# Fitting an antibody to a helical surface of mixed chemistry

How does a binder cover oily side chains while satisfying the charged and polar groups between them? This site on a DUF1878 family protein from Paenibacillus poses that problem: its mostly helical surface mixes aromatic and aliphatic residues with lysines, glutamates and glutamines.

Target sequence: MIILTESLEEKVQRLELYVSLLRQITLEPEQYRLWDWIIANGLNEKQFNEIKNVLKKYVMSLKQETNIPTFDDISTELIQVLSPNEYIANPRGVFQLLRNAVKMAPYQSLQYYLNHTQE

Starting antibody Fv: VH: QVQLVQSGAEVKKPGSSVKVSCKASGGTLFGHAVHWVRQAPGQGLEWMGEITMWDDLTDYNQRFKGRVTITADESTSTAYMELSSLRSEDTAVYYCARTELLNGRNIVAIWGQGTLVTVSS VL: DIVMTQTPLSLSVTPGQPASISCRSSQSLLYANVYTTLHWYLQKPGQSPQLLIYEASNRFSGVPDRFSGSGSGTDFTLKISRVEAEDVGVYYCMQDLLSRLTFGQGTKLEIK

A model of the two together, with the target as the first chain:
Amino acid sequence: MIILTESLEEKVQRLELYVSLLRQITLEPEQYRLWDWIIANGLNEKQFNEIKNVLKKYVMSLKQETNIPTFDDISTELIQVLSPNEYIANPRGVFQLLRNAVKMAPYQSLQYYLNHTQE
Amino acid sequence: QVQLVQSGAEVKKPGSSVKVSCKASGGTLFGHAVHWVRQAPGQGLEWMGEITMWDDLTDYNQRFKGRVTITADESTSTAYMELSSLRSEDTAVYYCARTELLNGRNIVAIWGQGTLVTVSS
Amino acid sequence: DIVMTQTPLSLSVTPGQPASISCRSSQSLLYANVYTTLHWYLQKPGQSPQLLIYEASNRFSGVPDRFSGSGSGTDFTLKISRVEAEDVGVYYCMQDLLSRLTFGQGTKLEIK
């Protein structure tokens, strides 16, 4: 039951605590490495949804026989999504994101970008 | 450990639809890919499509595009496959199958018991 | 679609003798220069398929060591060193290169 007199700051602190606890008790950390990485880097719901949309787009593009998008293509889009965070909005941050993403079933084919490019 | 339990056999008339369910027991479908594969009597295995529950990513075999719809209910850990405009050649056993993370790869490993759908006039 | 071709389609083996099944794909199953996207399944009479070998050569949990897989690129082989009565059924190779599965026609193994 939620207490209606909770301030916005108190609600944010409670949700940050719950996120931290959920991260620690994740039953399948190998399966959910991308989610763990998103939480650890403090990404918001808008960034979360945009990352999923970009990854889904490139998974579907890889199923084409021609005009396969490059690492630079996916990297440019992901850097734009991550840009508010200077520590990860760069090719190294994209590489880390993709390394975690490929462990998850829908994004497994993105391994293509990890093995055909030099970071 | 994880078992996939499918809904029971169905007898359908041509032109109708069937919806087969696939429920995880002793585990979850969340975060895994669920594939649907059918097998006509005396025939081999034919892939129909896939879904991942936490993502709304679906993909279908083009042979079935427009007739097959794969959905999922995260709260019940249940996947569904609906095949519309049924024909006699759709008579088959329909399987759901879930991936398992094996040595860092997601590979189809866990199969439901199968659901016989018979289409006859 | 990636076409998977199995040979032979039927195999009759005396118990204790070896068996070998070939699978050829219409294109390379090496994905991202790292992953071999070829797997083997057994469907025993009246049962669902079960995973035997994943990524060409790795035995799934609980699969006896008389089963082995080899091959790369487009040509793959499943071997049974000594066939037992419980090995009867239909063997399928399957590719999952881009998560779009195709199966070989199947190889029916029978005991003489």

Every structure and binding outcome here comes from prediction rather than measurement. Numbering is sequential along each chain. Antibody residues are marked VH or VL, and unmarked residues belong to the target. Each mutant is built on the running best, initially the starting design.

## 1. VH G31->M and VH R105->Q

Do these changes make the antibody stick better?

Result: No, predicted binding stays roughly where it is. VH M31 rests against target Y32 and W35, where glycine offers little, while VH Q105 touches Q108 without the arginine's hydrogen bond. Hydrogen bonds from VH F30 and VH N106 also disappear, perhaps offsetting the added packing.

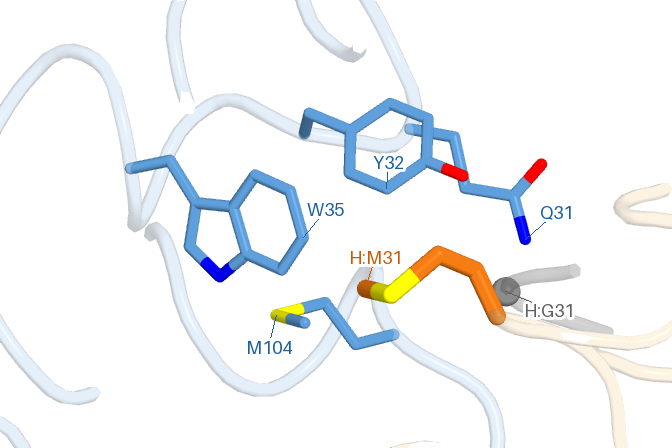
VH G31->M, with the old side chain in gray, the new in orange, and target Q31, Y32, W35 and M104 in blue. These views use one predicted model apiece and draw its polar contacts as dashes; some don't hold up in repeat predictions, and the text doesn't count them.

## 2. VH L101->G and VL Y35->N

Can this pair be regarded as beneficial?

Result: No, it is predicted to be inconsequential. VH G101 gives up leucine's packing against E30 and Q31, and VL N35 loses tyrosine's hydrogen bond to Q111. These contacts seem dispensable, although new packing between VH D55 and target K56 may compensate.

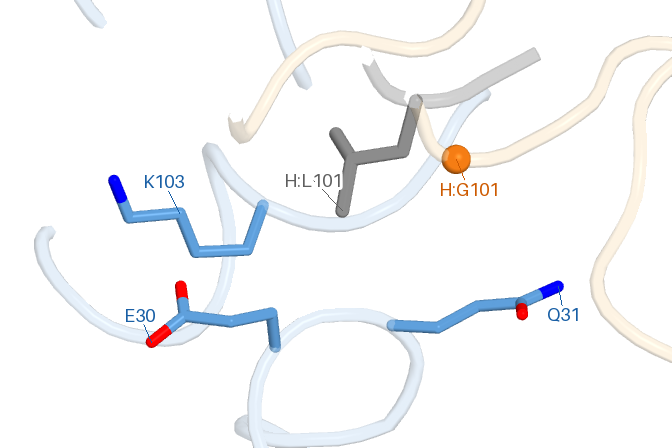
VH L101->G beside target E30, Q31 and K103.

## 3. VH F30->L, VL A32->R and VL Y35->F

If we make these changes, do we lose affinity?

Result: No, predicted affinity is kept. VH L30 retains the backbone hydrogen bond to target Y32 but leans on Q24. VL R32 leaves Q111 and N115 to bond with the backbone of L62 and Q64, while VL F35, lacking a hydroxyl, loses its bond to Q111. Gains and losses apparently balance.

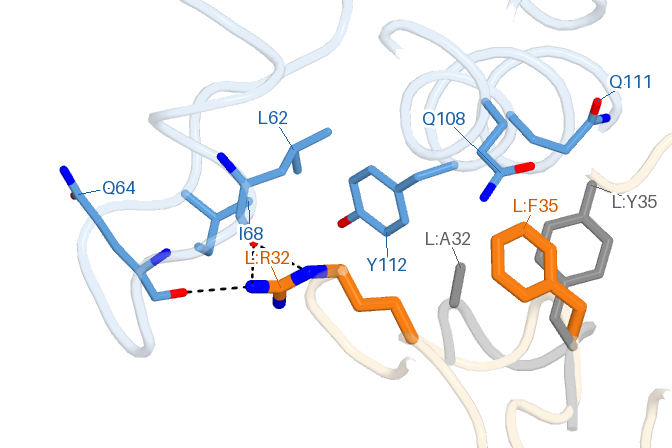
VL A32->R and VL Y35->F near target L62, Q64, Q111 and Y112, with the old binder laid onto the new pose.

## 4. VH D56->A and VH L101->V

Does this pair make the association less stable?

Result: Yes, the modelled association is far less stable, with no reliable binding arrangement. Originally, VH D56 only grazes K56, while VH L101 meets E30 and Q31. Since mutant 2 tolerates losing that leucine, suspicion falls on the aspartate, although its sparse contacts do not explain the drop.

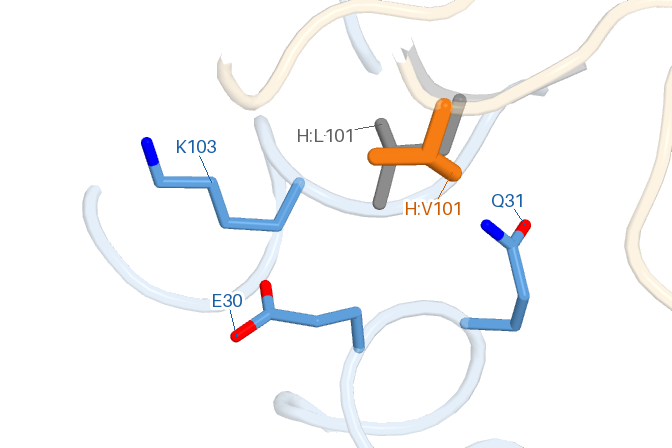
VH L101->V with target E30, Q31 and K103.

## 5. VH E50->K, VH G104->E and VL Y31->L

Would this mutant hurt the antibody's grip?

Result: Yes, it is predicted to weaken binding greatly, and its placement is uncertain. VH K50 may put positive charge near target K63, and VL L31 removes a tyrosine that contacts S109 and Y112. VH E104 adds bulk where glycine skims K103 and Q108. Their effects cannot be separated.

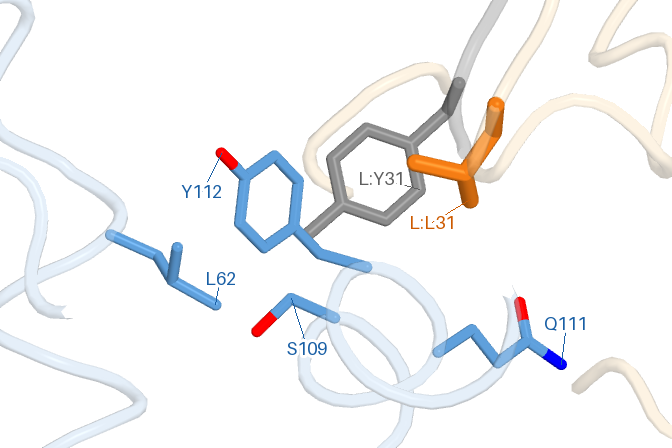
VL Y31->L with target L62, S109, Q111 and Y112.

## 6. VH E50->Y, VH D56->F and VH D59->E

True or false: this mutant would outperform the running best.

Result: False, it is expected to fall far short, and no dependable complex emerges. Aromatic rings replace acids near K63 and K56, and the VH D59 side chain, which forms a salt bridge with K63, is lengthened. Poorer charge pairing is a plausible cause.

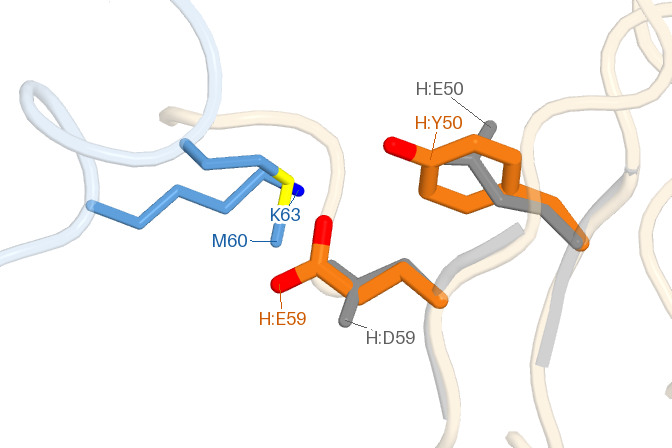
VH D59->E and VH E50->Y near target M60 and K63, with the mutant laid onto the earlier design's pose.

## 7. VL Y31->V and VL L98->R

In your view, does this pair make the antibody stick better?

Result: No, it makes predicted binding worse. VL R98 keeps the backbone bond to K63 and adds a salt bridge with E65. However, VL V31 loses tyrosine's hydrogen bond to the S109 backbone and its packing against S109 and Y112, which may outweigh that gain.

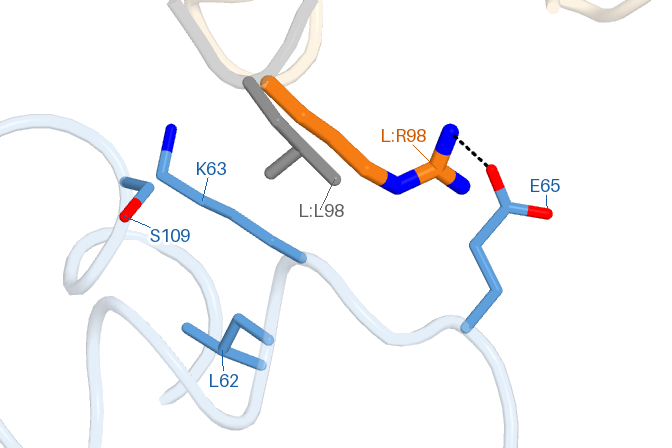
VL L98->R among target L62, K63, E65 and S109.

## 8. VH F30->Y and VH W54->R

Are these changes beneficial for engaging the target?

Result: No, they are predicted to be detrimental. VH W54 nestles among W35, K52, M104, P106 and Y107, whereas arginine merely brushes Q24. That largely nonpolar patch probably suits a ring better than a charge. VH Y30 may also contribute, exchanging contacts with target Y32 for Q24.

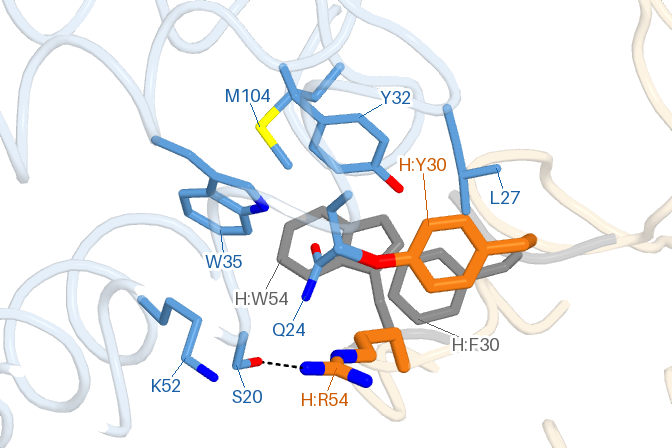
VH W54->R and VH F30->Y with target Q24, Y32, W35, K52 and M104.

## 9. VH L57->D and VL A32->L

If we make this pair, do we lose affinity?

Result: Yes, computed affinity falls sharply, leaving no trustworthy geometry. VH L57 normally lies against V59, a poor partner for a carboxylate. VL A32 meets Q111 and N115, but its position accepts a large arginine in mutant 3, making the aspartate the likelier culprit.

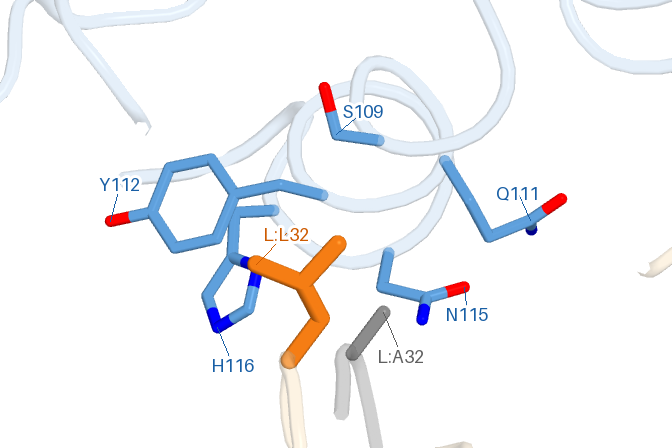
VL A32->L with target Q111, Y112 and N115.

## 10. VH W54->F, VH G104->D and VL V34->G

Do these changes destabilize the association?

Result: No, predicted stability is about the same. VH F54 reaches the same residues as tryptophan, suggesting that a smaller ring suffices. VH D104 gains a salt bridge with K103, while VL G34 nearly lets go of N115 and VH L101 loses Q31.

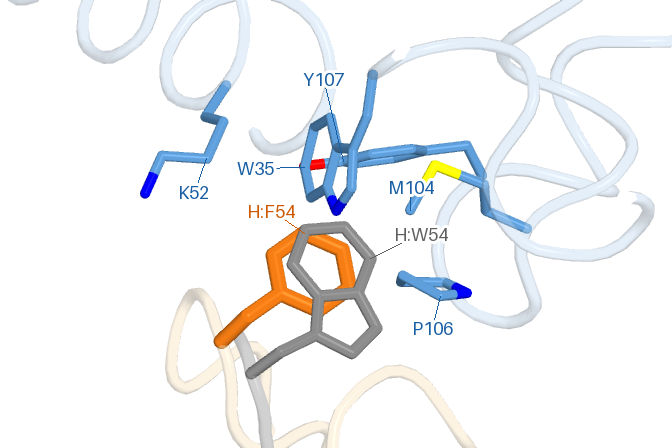
VH W54->F against target W35, K52, M104, P106 and Y107.

## 11. VH W54->F, VH L101->M and VL R100->Y

Would this combination loosen the antibody's grip?

Result: Yes, modelled binding weakens. VH F54 keeps its neighbours, and VH M101 trades E30 for K103. VL Y100 removes a like charge near K63 but also arginine's packing there, and the VL L98 backbone bond to K63 disappears. Releasing that lysine may cost more than relieving the repulsion saves.

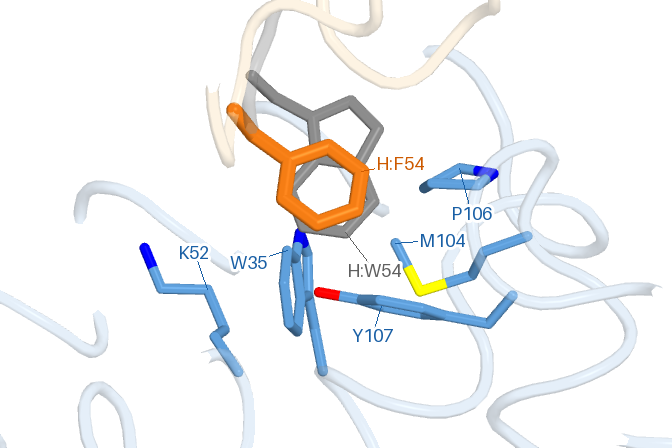
VH W54->F surrounded by target W35, K52, M104, P106 and Y107.

## 12. VH D56->Q and VH D59->Y

True or false: this pair would beat the running best.

Result: False, predicted binding is far worse, and the antibody cannot be placed with confidence. The changes remove the acid near K56 and the one paired with K63. Together with mutants 4 and 6, this suggests that negative charge matters along this part of CDR-H2.

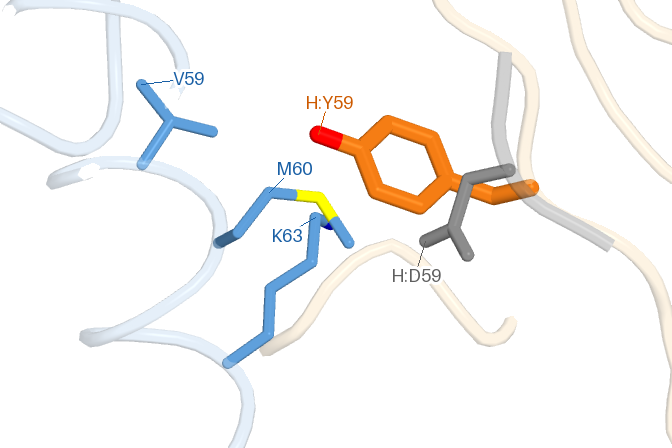
VH D59->Y with target V59, M60 and K63.

## 13. VH F30->I, VH W54->F and VH L57->F

Does this combination make the antibody stick better?

Result: Yes, predicted binding improves, and all three changes enter the running best. VH F57 extends leucine's contact with V59 to K56, M60 and P106. VH I30 shifts its packing from target Y32 to Q24, and VH F54 adds a backbone bond to K52. Since VH F54 also appears in mutants that bring no gain, broader nonpolar coverage by VH F57 is an attractive explanation, though it is never tested alone.

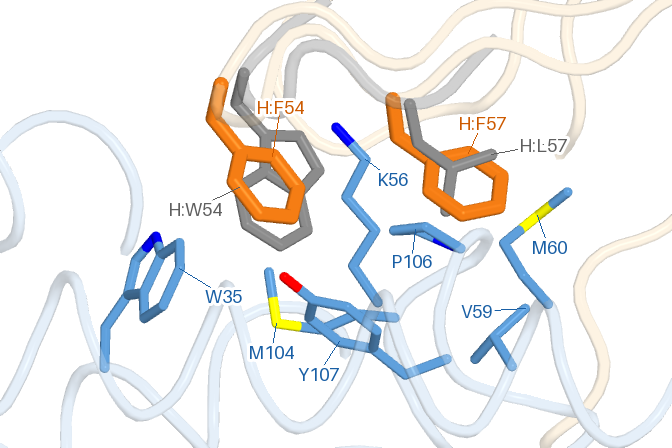
VH W54->F and VH L57->F with target W35, K56, V59, M60 and P106.

## 14. VH H32->Y and VH D55->V

Can this pair be considered beneficial?

Result: Yes, the predicted benefit is large, and both changes join the running best. VH Y32 keeps histidine's hydrogen bond to E28 but releases Q31. VH V55 gives up aspartate's bond to Y107 and lies against W35 as well as K52.

The neighbours adjust too. VH F54 trades packing against K52 and M104 for L21 and F48, VH D56 gains a salt bridge with K52, and VH E50 loses one with K63. The loop may be settling into a better hydrophobic fit, but neither change can be credited alone.

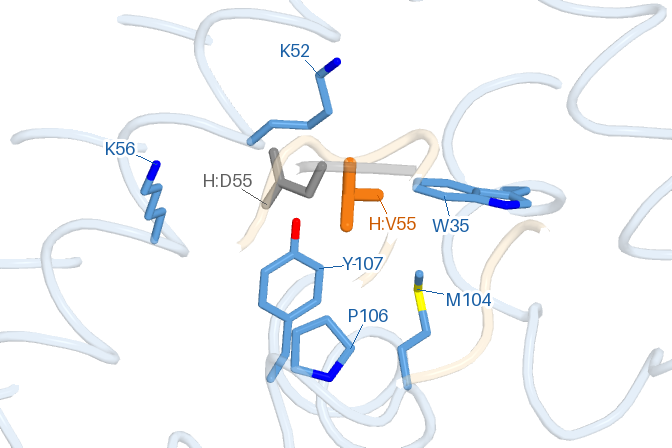
VH D55->V beside target W35, K52, K56 and Y107.

## 15. VL Y31->V and VL V34->H

Do these changes cost us affinity?

Result: Yes, predicted affinity falls. VL V31 touches Q111 instead of bonding to S109, while VL A32 loses its packing against Q111 and VL Y35 its hydrogen bond there. VL H34, like valine before it, makes only glancing contact. As in mutant 7, the missing tyrosine is the likely cause.

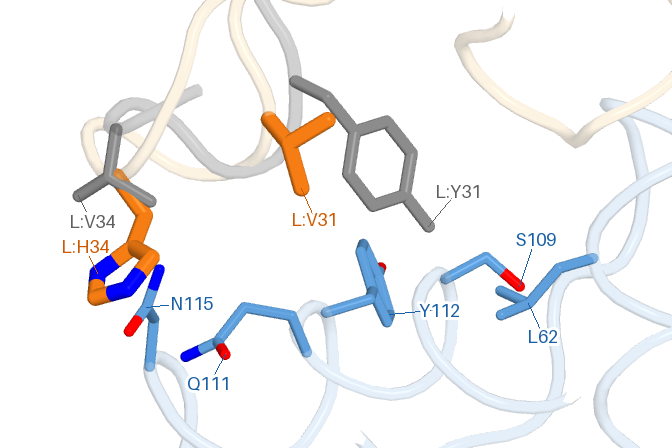
VL Y31->V and VL V34->H near target S109, Q111, Y112 and N115.

## 16. VH Y32->W, VH R105->Q and VL A32->T

Is the association less stable with these changes?

Result: No, computed stability is about the same, so the running best stands. VH W32 loses the hydrogen bond to E28 but covers E28 and Q31. VL T32 adds a hydrogen bond to N115 and shifts its packing to Y112. VH Q105, like the arginine, hardly engages Q108.

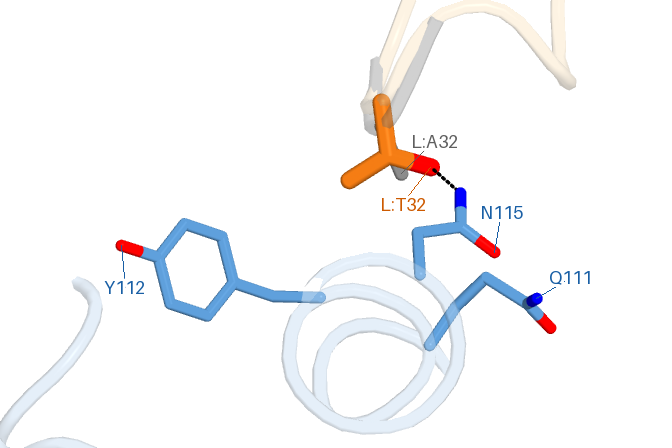
VL A32->T with target Q111, Y112 and N115.

## What this target wants

Mutant 14 is the overall best, with a confidently modelled interface and far better predicted binding than the start. It carries VH F30->I, VH H32->Y, VH W54->F, VH D55->V and VH L57->F.

Final sequence: VH: QVQLVQSGAEVKKPGSSVKVSCKASGGTLIGYAVHWVRQAPGQGLEWMGEITMFVDFTDYNQRFKGRVTITADESTSTAYMELSSLRSEDTAVYYCARTELLNGRNIVAIWGQGTLVTVSS VL: DIVMTQTPLSLSVTPGQPASISCRSSQSLLYANVYTTLHWYLQKPGQSPQLLIYEASNRFSGVPDRFSGSGSGTDFTLKISRVEAEDVGVYYCMQDLLSRLTFGQGTKLEIK

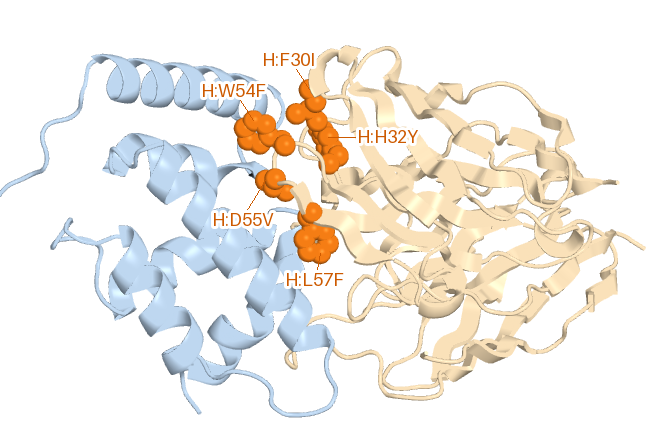
The final complex, with the target pale blue, the binder pale orange, and side chains that differ from the start as orange spheres.

The predictions favor a CDR-H2 that interleaves nonpolar and acidic side chains. In the best combination, aromatic VH F54 meets L21, W35 and F48, compact VH V55 adjoins W35, and aromatic VH F57 covers V59, M60 and P106. VH D56 and VH D59 pair with K52 and K63.

Around that core, they favor keeping VL Y31 for its bond to the S109 backbone, along with the hold of VL L98 and VL R100 on K63. VH N106 supplies hydrogen bonds to Q31, K103 and Q108, though no mutant tests it. VH 105, VL 32 and VL 35 appear more forgiving.

Because the changes always come in groups, the warnings are inferences: avoid removing the CDR-H2 acids at VH 56 and VH 59, placing charge at VH 54 or VH 57, or swapping VL Y31 for an aliphatic residue.